# Fitting a minibinder to a PknH-like extracellular domain

A tyrosine on a helix is the landmark of this site on a PknH-like extracellular domain-containing protein from Mycobacteriaceae. Near it lie an arginine, a second tyrosine and loops bearing leucines. The binder is a 69-residue miniprotein.

Target sequence: MPSADAKGLLLGLPELGEVLGDTDLKEIQSYAEPQLMAGKIDPYNCRYRAIASSSGVSLGSPAIAGNVSRGVGGQSATQAVAVFDKPEQVAEALKTIKHQWGLCPDGDIFFIEAGSENLRWVPYPISDEGGRLGTTIKRDGLPRNCHHVAVGKANAVVETTVCGDGDGAPRANTIADRILAKIPG

Starting binder sequence: GKELKLSDAGIRMLAGEFDIWHEAEASDLDPLDPENHFEFLVDIMGLDPDAVTDDIVDRVVAAYKKLKQ

Folding the sequences together gives this model.
Amino acid sequence: MPSADAKGLLLGLPELGEVLGDTDLKEIQSYAEPQLMAGKIDPYNCRYRAIASSSGVSLGSPAIAGNVSRGVGGQSATQAVAVFDKPEQVAEALKTIKHQWGLCPDGDIFFIEAGSENLRWVPYPISDEGGRLGTTIKRDGLPRNCHHVAVGKANAVVETTVCGDGDGAPRANTIADRILAKIPG
Amino acid sequence: GKELKLSDAGIRMLAGEFDIWHEAEASDLDPLDPENHFEFLVDIMGLDPDAVTDDIVDRVVAAYKKLKQ
């Protein structure tokens, strides 16, 4: 698919709202080129599990697009697409993403917030189901969790993250599936 | 053939990633030494060492210097 169409693959706010069950979503960030993603995380190499589109492999794509949306109840969704010149680059990118997620050591992840206690999160095992990568992190002592999906189709890599109090995995996977449905092939 | 082809925006992102990591976890390392940038990209970010060329490292170091001005 042409690299110029990366932004068009993302779901609009009404459709994201349908998936998340939240009609008051607001887009709080959008980008069309590599961007330093927000969030200070300890250990540092756990960023790649926790934050969609934080991996260096999207940097090798001539066309990326992504955004972050947030609801009034604190649920958030990140969706990101990287379109490559060749399908072989997608396989390599997913191999690298899986490697990056594996560098996050066993043990707790801390989100570092200025002026407050560090937020302790517990990572769950990486899944790889037919090349679809998934991982969950859960806030210690609270219902909040984030699920991160990475998956490829044709010459594109799709990453999604859903954070909230409900089970983020079905929602993150649904967003990814709807983006994948727009990719020919 | 495995070289990453990086835009200037991609290079600036990598310099910013290094800056955050260096300040948080590696403040005793010389941030202008290209070897420390290479090791960050490979060992911390987990990029393929064959994909991280000397040109990429040189560009990231230059972007890092500019960021810290």

All structures and outcomes here are computed, and none has been confirmed by experiment. Each trial alters the working design, meaning the best binder so far, and is compared with it.

## The opening loop and the helices facing target Y44

Trial 1. Binder L4, in the opening loop, only grazes target G60. Does L4V hurt predicted binding?

Prediction: Yes, it hurts. V4 has no stable contact with the target. Binder E17 loses a backbone hydrogen bond to target Y44, although binder E23 gains a salt bridge with target K40. These contacts do not clearly explain why so peripheral a change matters.

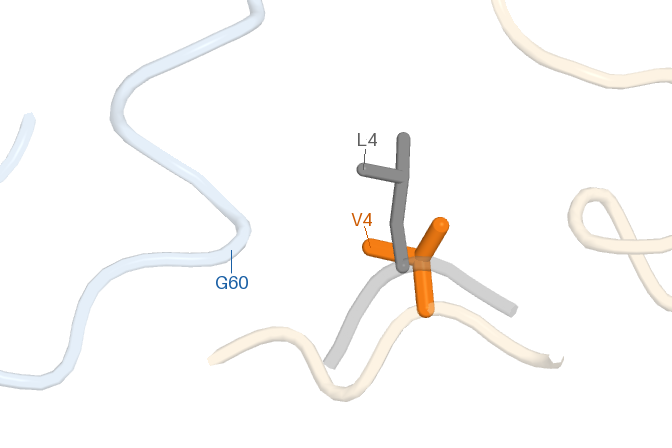
L4V beside target G60, with the old side chain gray, the new one orange and the target's residues blue. These views use one predicted model apiece and draw its polar contacts as dashes; the text counts only contacts that most of the models share.

Trial 2. In helix 1, binder E17 rests against target L36 and Y44, hydrogen-bonds to Y44 and forms a salt bridge with R47. Binder E25 also contacts Y44, while binder L4 and D43 brush target G60 and L103, respectively. What happens to modelled binding with L4Y, E17W, E25L and D43L together?

Prediction: It decreases sharply, and the binder cannot be placed reliably. Trading the salt bridge for a bulky ring may contribute, but the four changes cannot be separated.

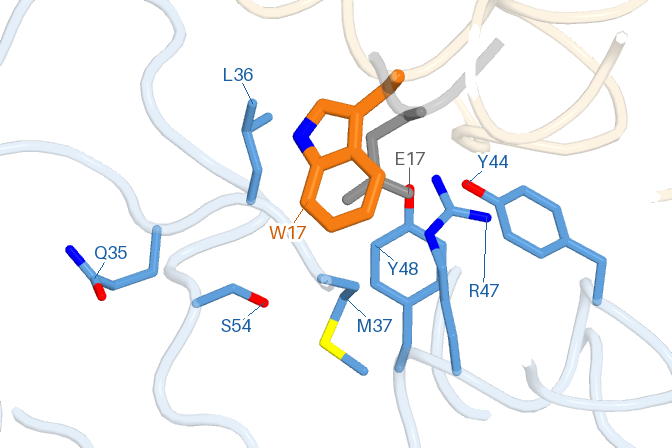
E17W among target L36, Y44, R47 and Y48.

Trial 3. Binder I44, in helix 2, lies against target Y44. Briefly, what is the expected effect of I44S on binding?

Prediction: Essentially none, and I44 stays. The small, polar serine only skims target Y44, N45, Y48, Q100 and L103, which suggests that the isoleucine's packing adds little.

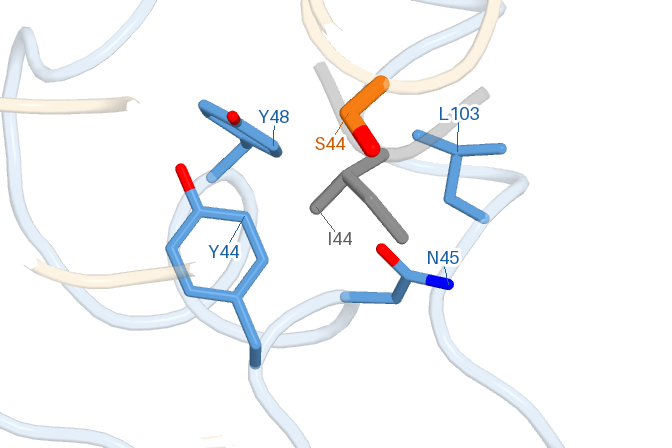
I44S with target Y44, N45, Y48 and L103.

Trial 4. Binder E17 reaches target L36, Y44 and R47. True or false: E17A would boost predicted affinity.

Prediction: False; affinity goes down. Alanine keeps the backbone hydrogen bond to Y44 but gives up the packing, the side-chain hydrogen bond and the salt bridge. A methyl group probably cannot replace either glutamate's reach or its charge.

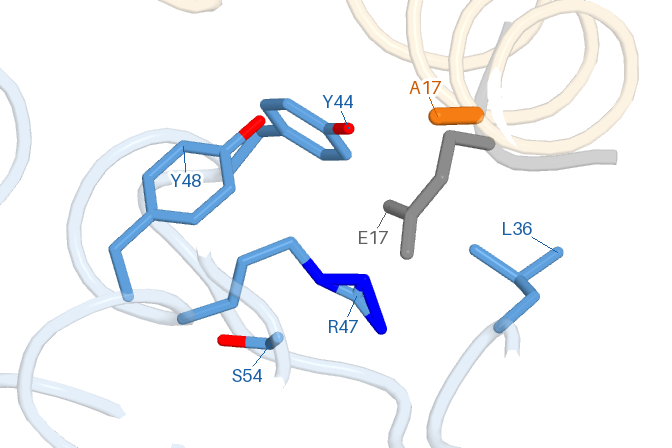
E17A facing target L36, Y44 and R47.

Trial 5. Binder S7 grazes target P34, binder I20 meets target L36 and Y44, and binder I44 also meets Y44. Binder M45 rests on target Y48 and makes a backbone hydrogen bond to Q100. Is a variant with S7T, I20E, I44P and M45E expected to retain less affinity than the working design?

Prediction: Yes, far less, and no dependable bound arrangement emerges. Proline could disrupt helix 2, and a charge at position 20 could spoil nonpolar packing, but neither effect is isolated.

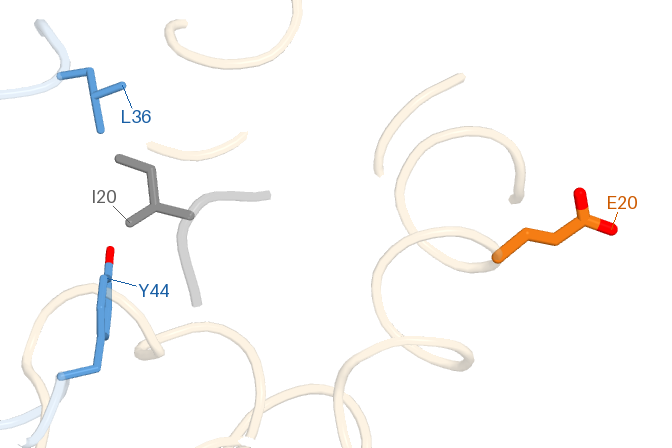
I20E near target L36 and Y44, with the variant laid onto the earlier design's pose.

Trial 6. Binder E17 still pairs with target R47 and contacts L36 and Y44. Does E17V gain or lose predicted affinity, and why?

Prediction: It loses a great deal, and the binder's position becomes uncertain. Like alanine, valine cannot form the salt bridge. Its branching close to the backbone also suits helices poorly, which may explain the larger loss.

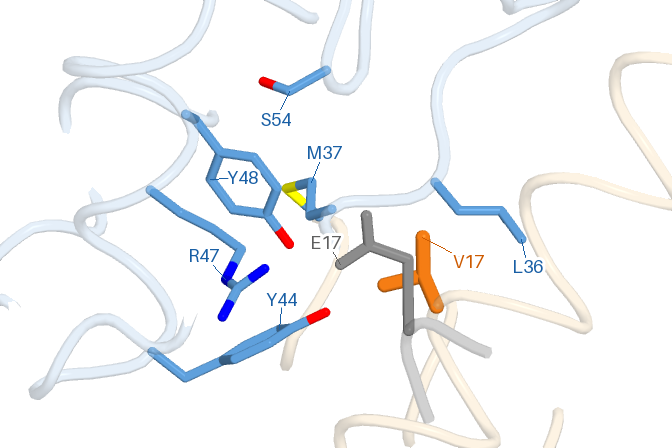
E17V with target L36, Y44, R47 and Y48.

## Helix 2 and the target's tyrosines

Trial 7. Binder I44 makes a nonpolar contact with target Y44. Does I44Q hurt modelled binding?

Prediction: No, binding is essentially unchanged, and the starting sequence remains the working design. Glutamine also lies against Y44. Together with the serine result, this suggests that the position tolerates polar side chains of different sizes.

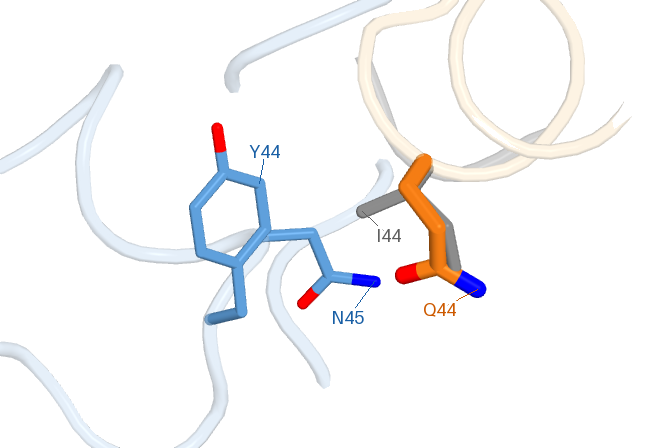
I44Q beside target Y44 and N45.

Trial 8. Binder M45, in helix 2, leans on target Y48 and has a backbone hydrogen bond to Q100. If M45E is introduced, what happens to predicted binding?

Prediction: Binding increases, and M45E enters the working design. Glutamate keeps both contacts and adds a salt bridge with target R47 and a hydrogen bond to Y48. These polar partners probably outweigh the accompanying loss of binder E17's hydrogen bonds to target Y44.

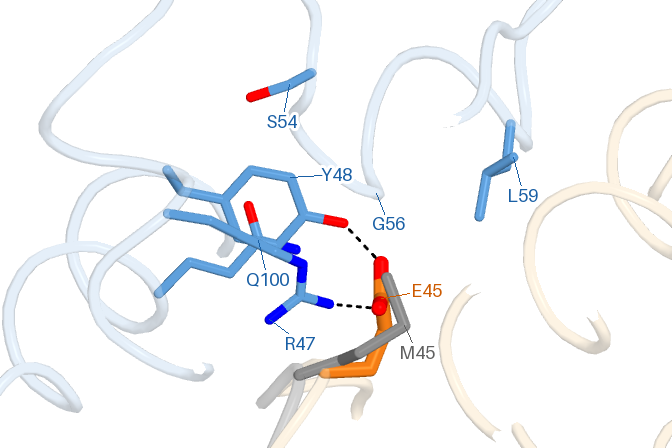
M45E among target R47, Y48 and Q100.

## Helix 1 along target P34, L36 and R47

Trial 9. Binder M13 lies against target P34, Q35, L36 and L59, and binder E45 engages target R47, Y48 and Q100. Binder S27, in a loop, and D58, in helix 3, make no lasting target contact. In brief, what do M13W, S27T, E45M and D58E do to computed binding?

Prediction: They improve it, and all four are carried forward. W13 keeps methionine's partners, adds target Y48 and G56, and hydrogen-bonds to the backbone of Q35. Binder R12 gains a salt bridge with target E33. The restored M45 gives up glutamate's salt bridge and its hydrogen bond to Y48, while T27 and E58 stay off the interface. Tryptophan, with its broad ring and NH donor, is the likeliest source of the gain, though it is not tested alone.

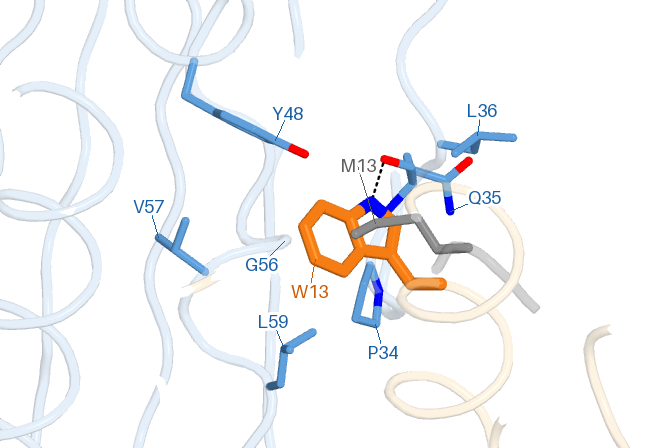
M13W among target P34, Q35, L36, Y48, G56 and L59.

Trial 10. Binder E17 now touches target L36 and Y48, hydrogen-bonds to Y48 and pairs with R47. True or false: E17M would raise predicted affinity.

Prediction: False; affinity falls steeply. Methionine contacts target L36 and M37 and makes a backbone hydrogen bond to Y44, but the polar links to R47 and Y48 are gone. Binder I20 also loses touch with R47. Length without the carboxylate appears insufficient.

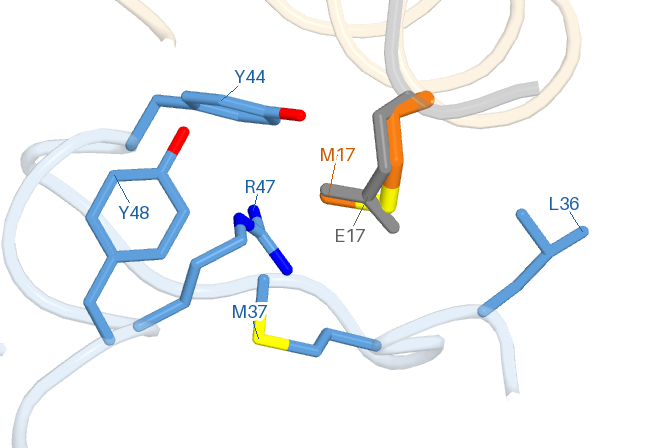
E17M with target L36, M37, Y44, R47 and Y48.

Trial 11. Binder I20, in helix 1, sits against target L36 and R47. Does the I20V variant retain less modelled affinity than the working design?

Prediction: Yes, it retains less. Valine keeps the contact with R47 but loses L36, probably because it is one carbon too small to span both.

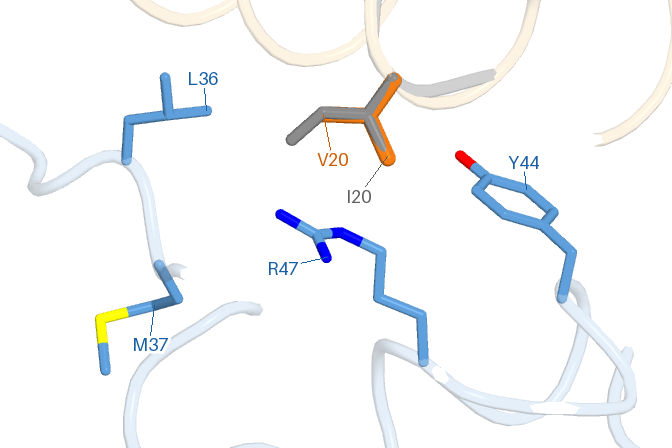
I20V near target L36 and R47.

Trial 12. The working design keeps I20 and its contacts with target L36 and R47. Is I20F expected to gain or lose affinity, and why?

Prediction: It loses heavily. The ring meets target Y44 and R47 but misses L36. Binder E17 also parts from L36, and binder I44 from target Y44. With valine faring worse too, the position seems to reward isoleucine's particular size and shape.

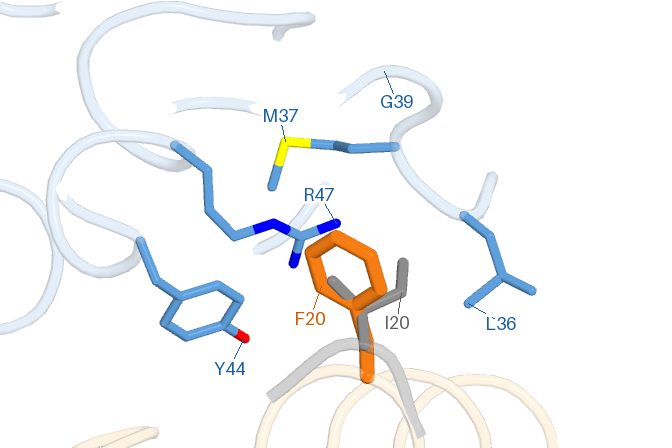
I20F among target L36, Y44 and R47.

## Around the target loop bearing L59

Trial 13. Binder L14 rests on target L59, and binder G16 brushes target L36. Binder E17 engages target L36, R47 and Y48, while binder M45 meets target Y48 and Q100. Do L14K, G16S, E17D and M45Y together hurt predicted binding?

Prediction: Yes, severely, leaving no trustworthy placement from which to read contacts. Lysine may suit the nonpolar L59 poorly, and aspartate may be too short to reach R47, but the share of each change is unknown.

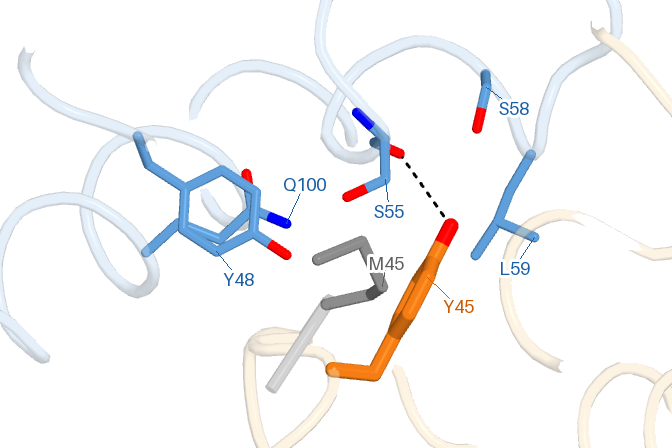
M45Y with target Y48, L59 and Q100.

Trial 14. Binder L6 and L14 both touch target L59, while binder A9 and A24 sit against target E33 and Y44, respectively. Suppose L6F, A9V, L14E and A24Q are introduced: what happens to modelled binding?

Prediction: It drops greatly, and the geometry of the complex is uncertain. As in the previous trial, a charge replaces L14, hinting that this contact should stay nonpolar. Crowding by the three larger side chains could also be responsible.

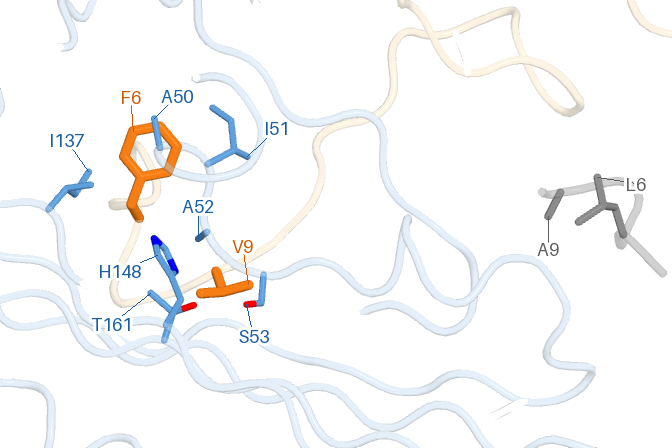
L6F and A9V with target A50, I51, A52 and S53, the variant being laid onto the earlier design's pose.

Trial 15. Binder G10, in helix 1, makes only glancing contact with target P34 and L59. Briefly, how does G10D affect predicted binding?

Prediction: It improves it, and G10D joins the working design. Aspartate settles against L59 and hydrogen-bonds to the backbone of target G60. Its carboxylate is a good acceptor for a backbone NH, and the new contacts probably outweigh the packing lost between binder E17 and target Y48 and between binder I44 and target Y44.

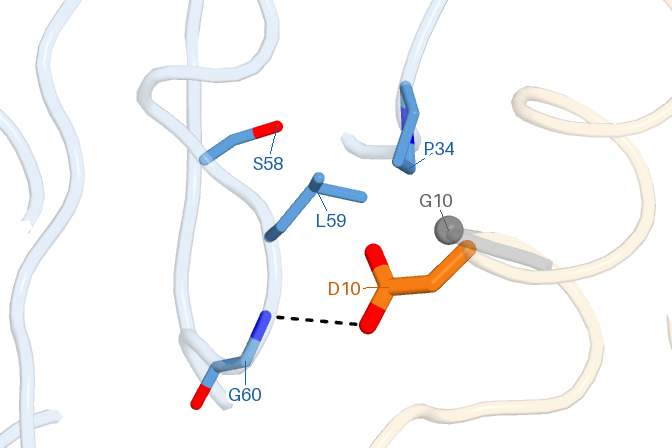
G10D beside target P34, S58, L59 and G60.

## The whole interface

The best design overall carries G10D, M13W, S27T and D58E, with methionine back at position 45. It is predicted to bind far better than the start, through a confidently modelled interface.

Final binder sequence: GKELKLSDADIRWLAGEFDIWHEAEATDLDPLDPENHFEFLVDIMGLDPDAVTDDIVERVVAAYKKLKQ

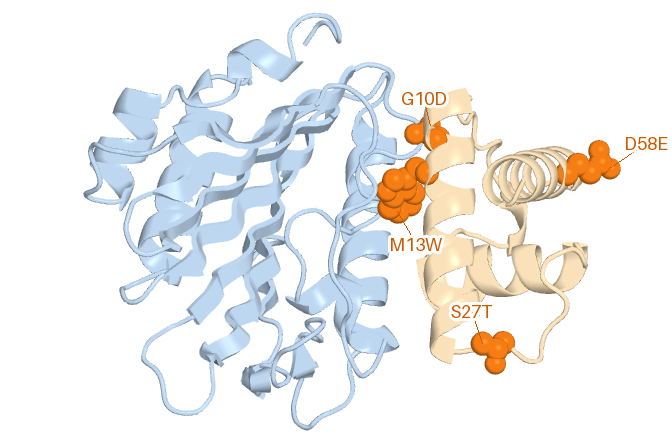
The final complex, with the target pale blue, the binder pale orange and the side chains that differ from the start as orange spheres.

The predictions favor an interface carried mainly by binder helix 1. They prefer aspartate at position 10 for the backbone of target G60, glutamate at 17 for target R47 and Y48, and isoleucine at 20 against target L36, Y44 and R47. Tryptophan at 13, spanning the target's P34 and L59 loops, probably helps too.

Around this core, binder L6, L14 and L47 cover target L59, binder W21, A24 and E25 meet target Y44, and binder R12 pairs with target E33, though none is tested alone. In helix 2, position 44 tolerates serine or glutamine. At 45, methionine serves in the best design, while glutamate is favored in the starting background and untested alongside W13.

The predictions argue against uncharged replacements for binder E17, a smaller or aromatic side chain at 20, and valine at 4. Less certainly, since the evidence comes from combined changes, they also disfavor a charge at 14 or 20 and a proline within helix 2.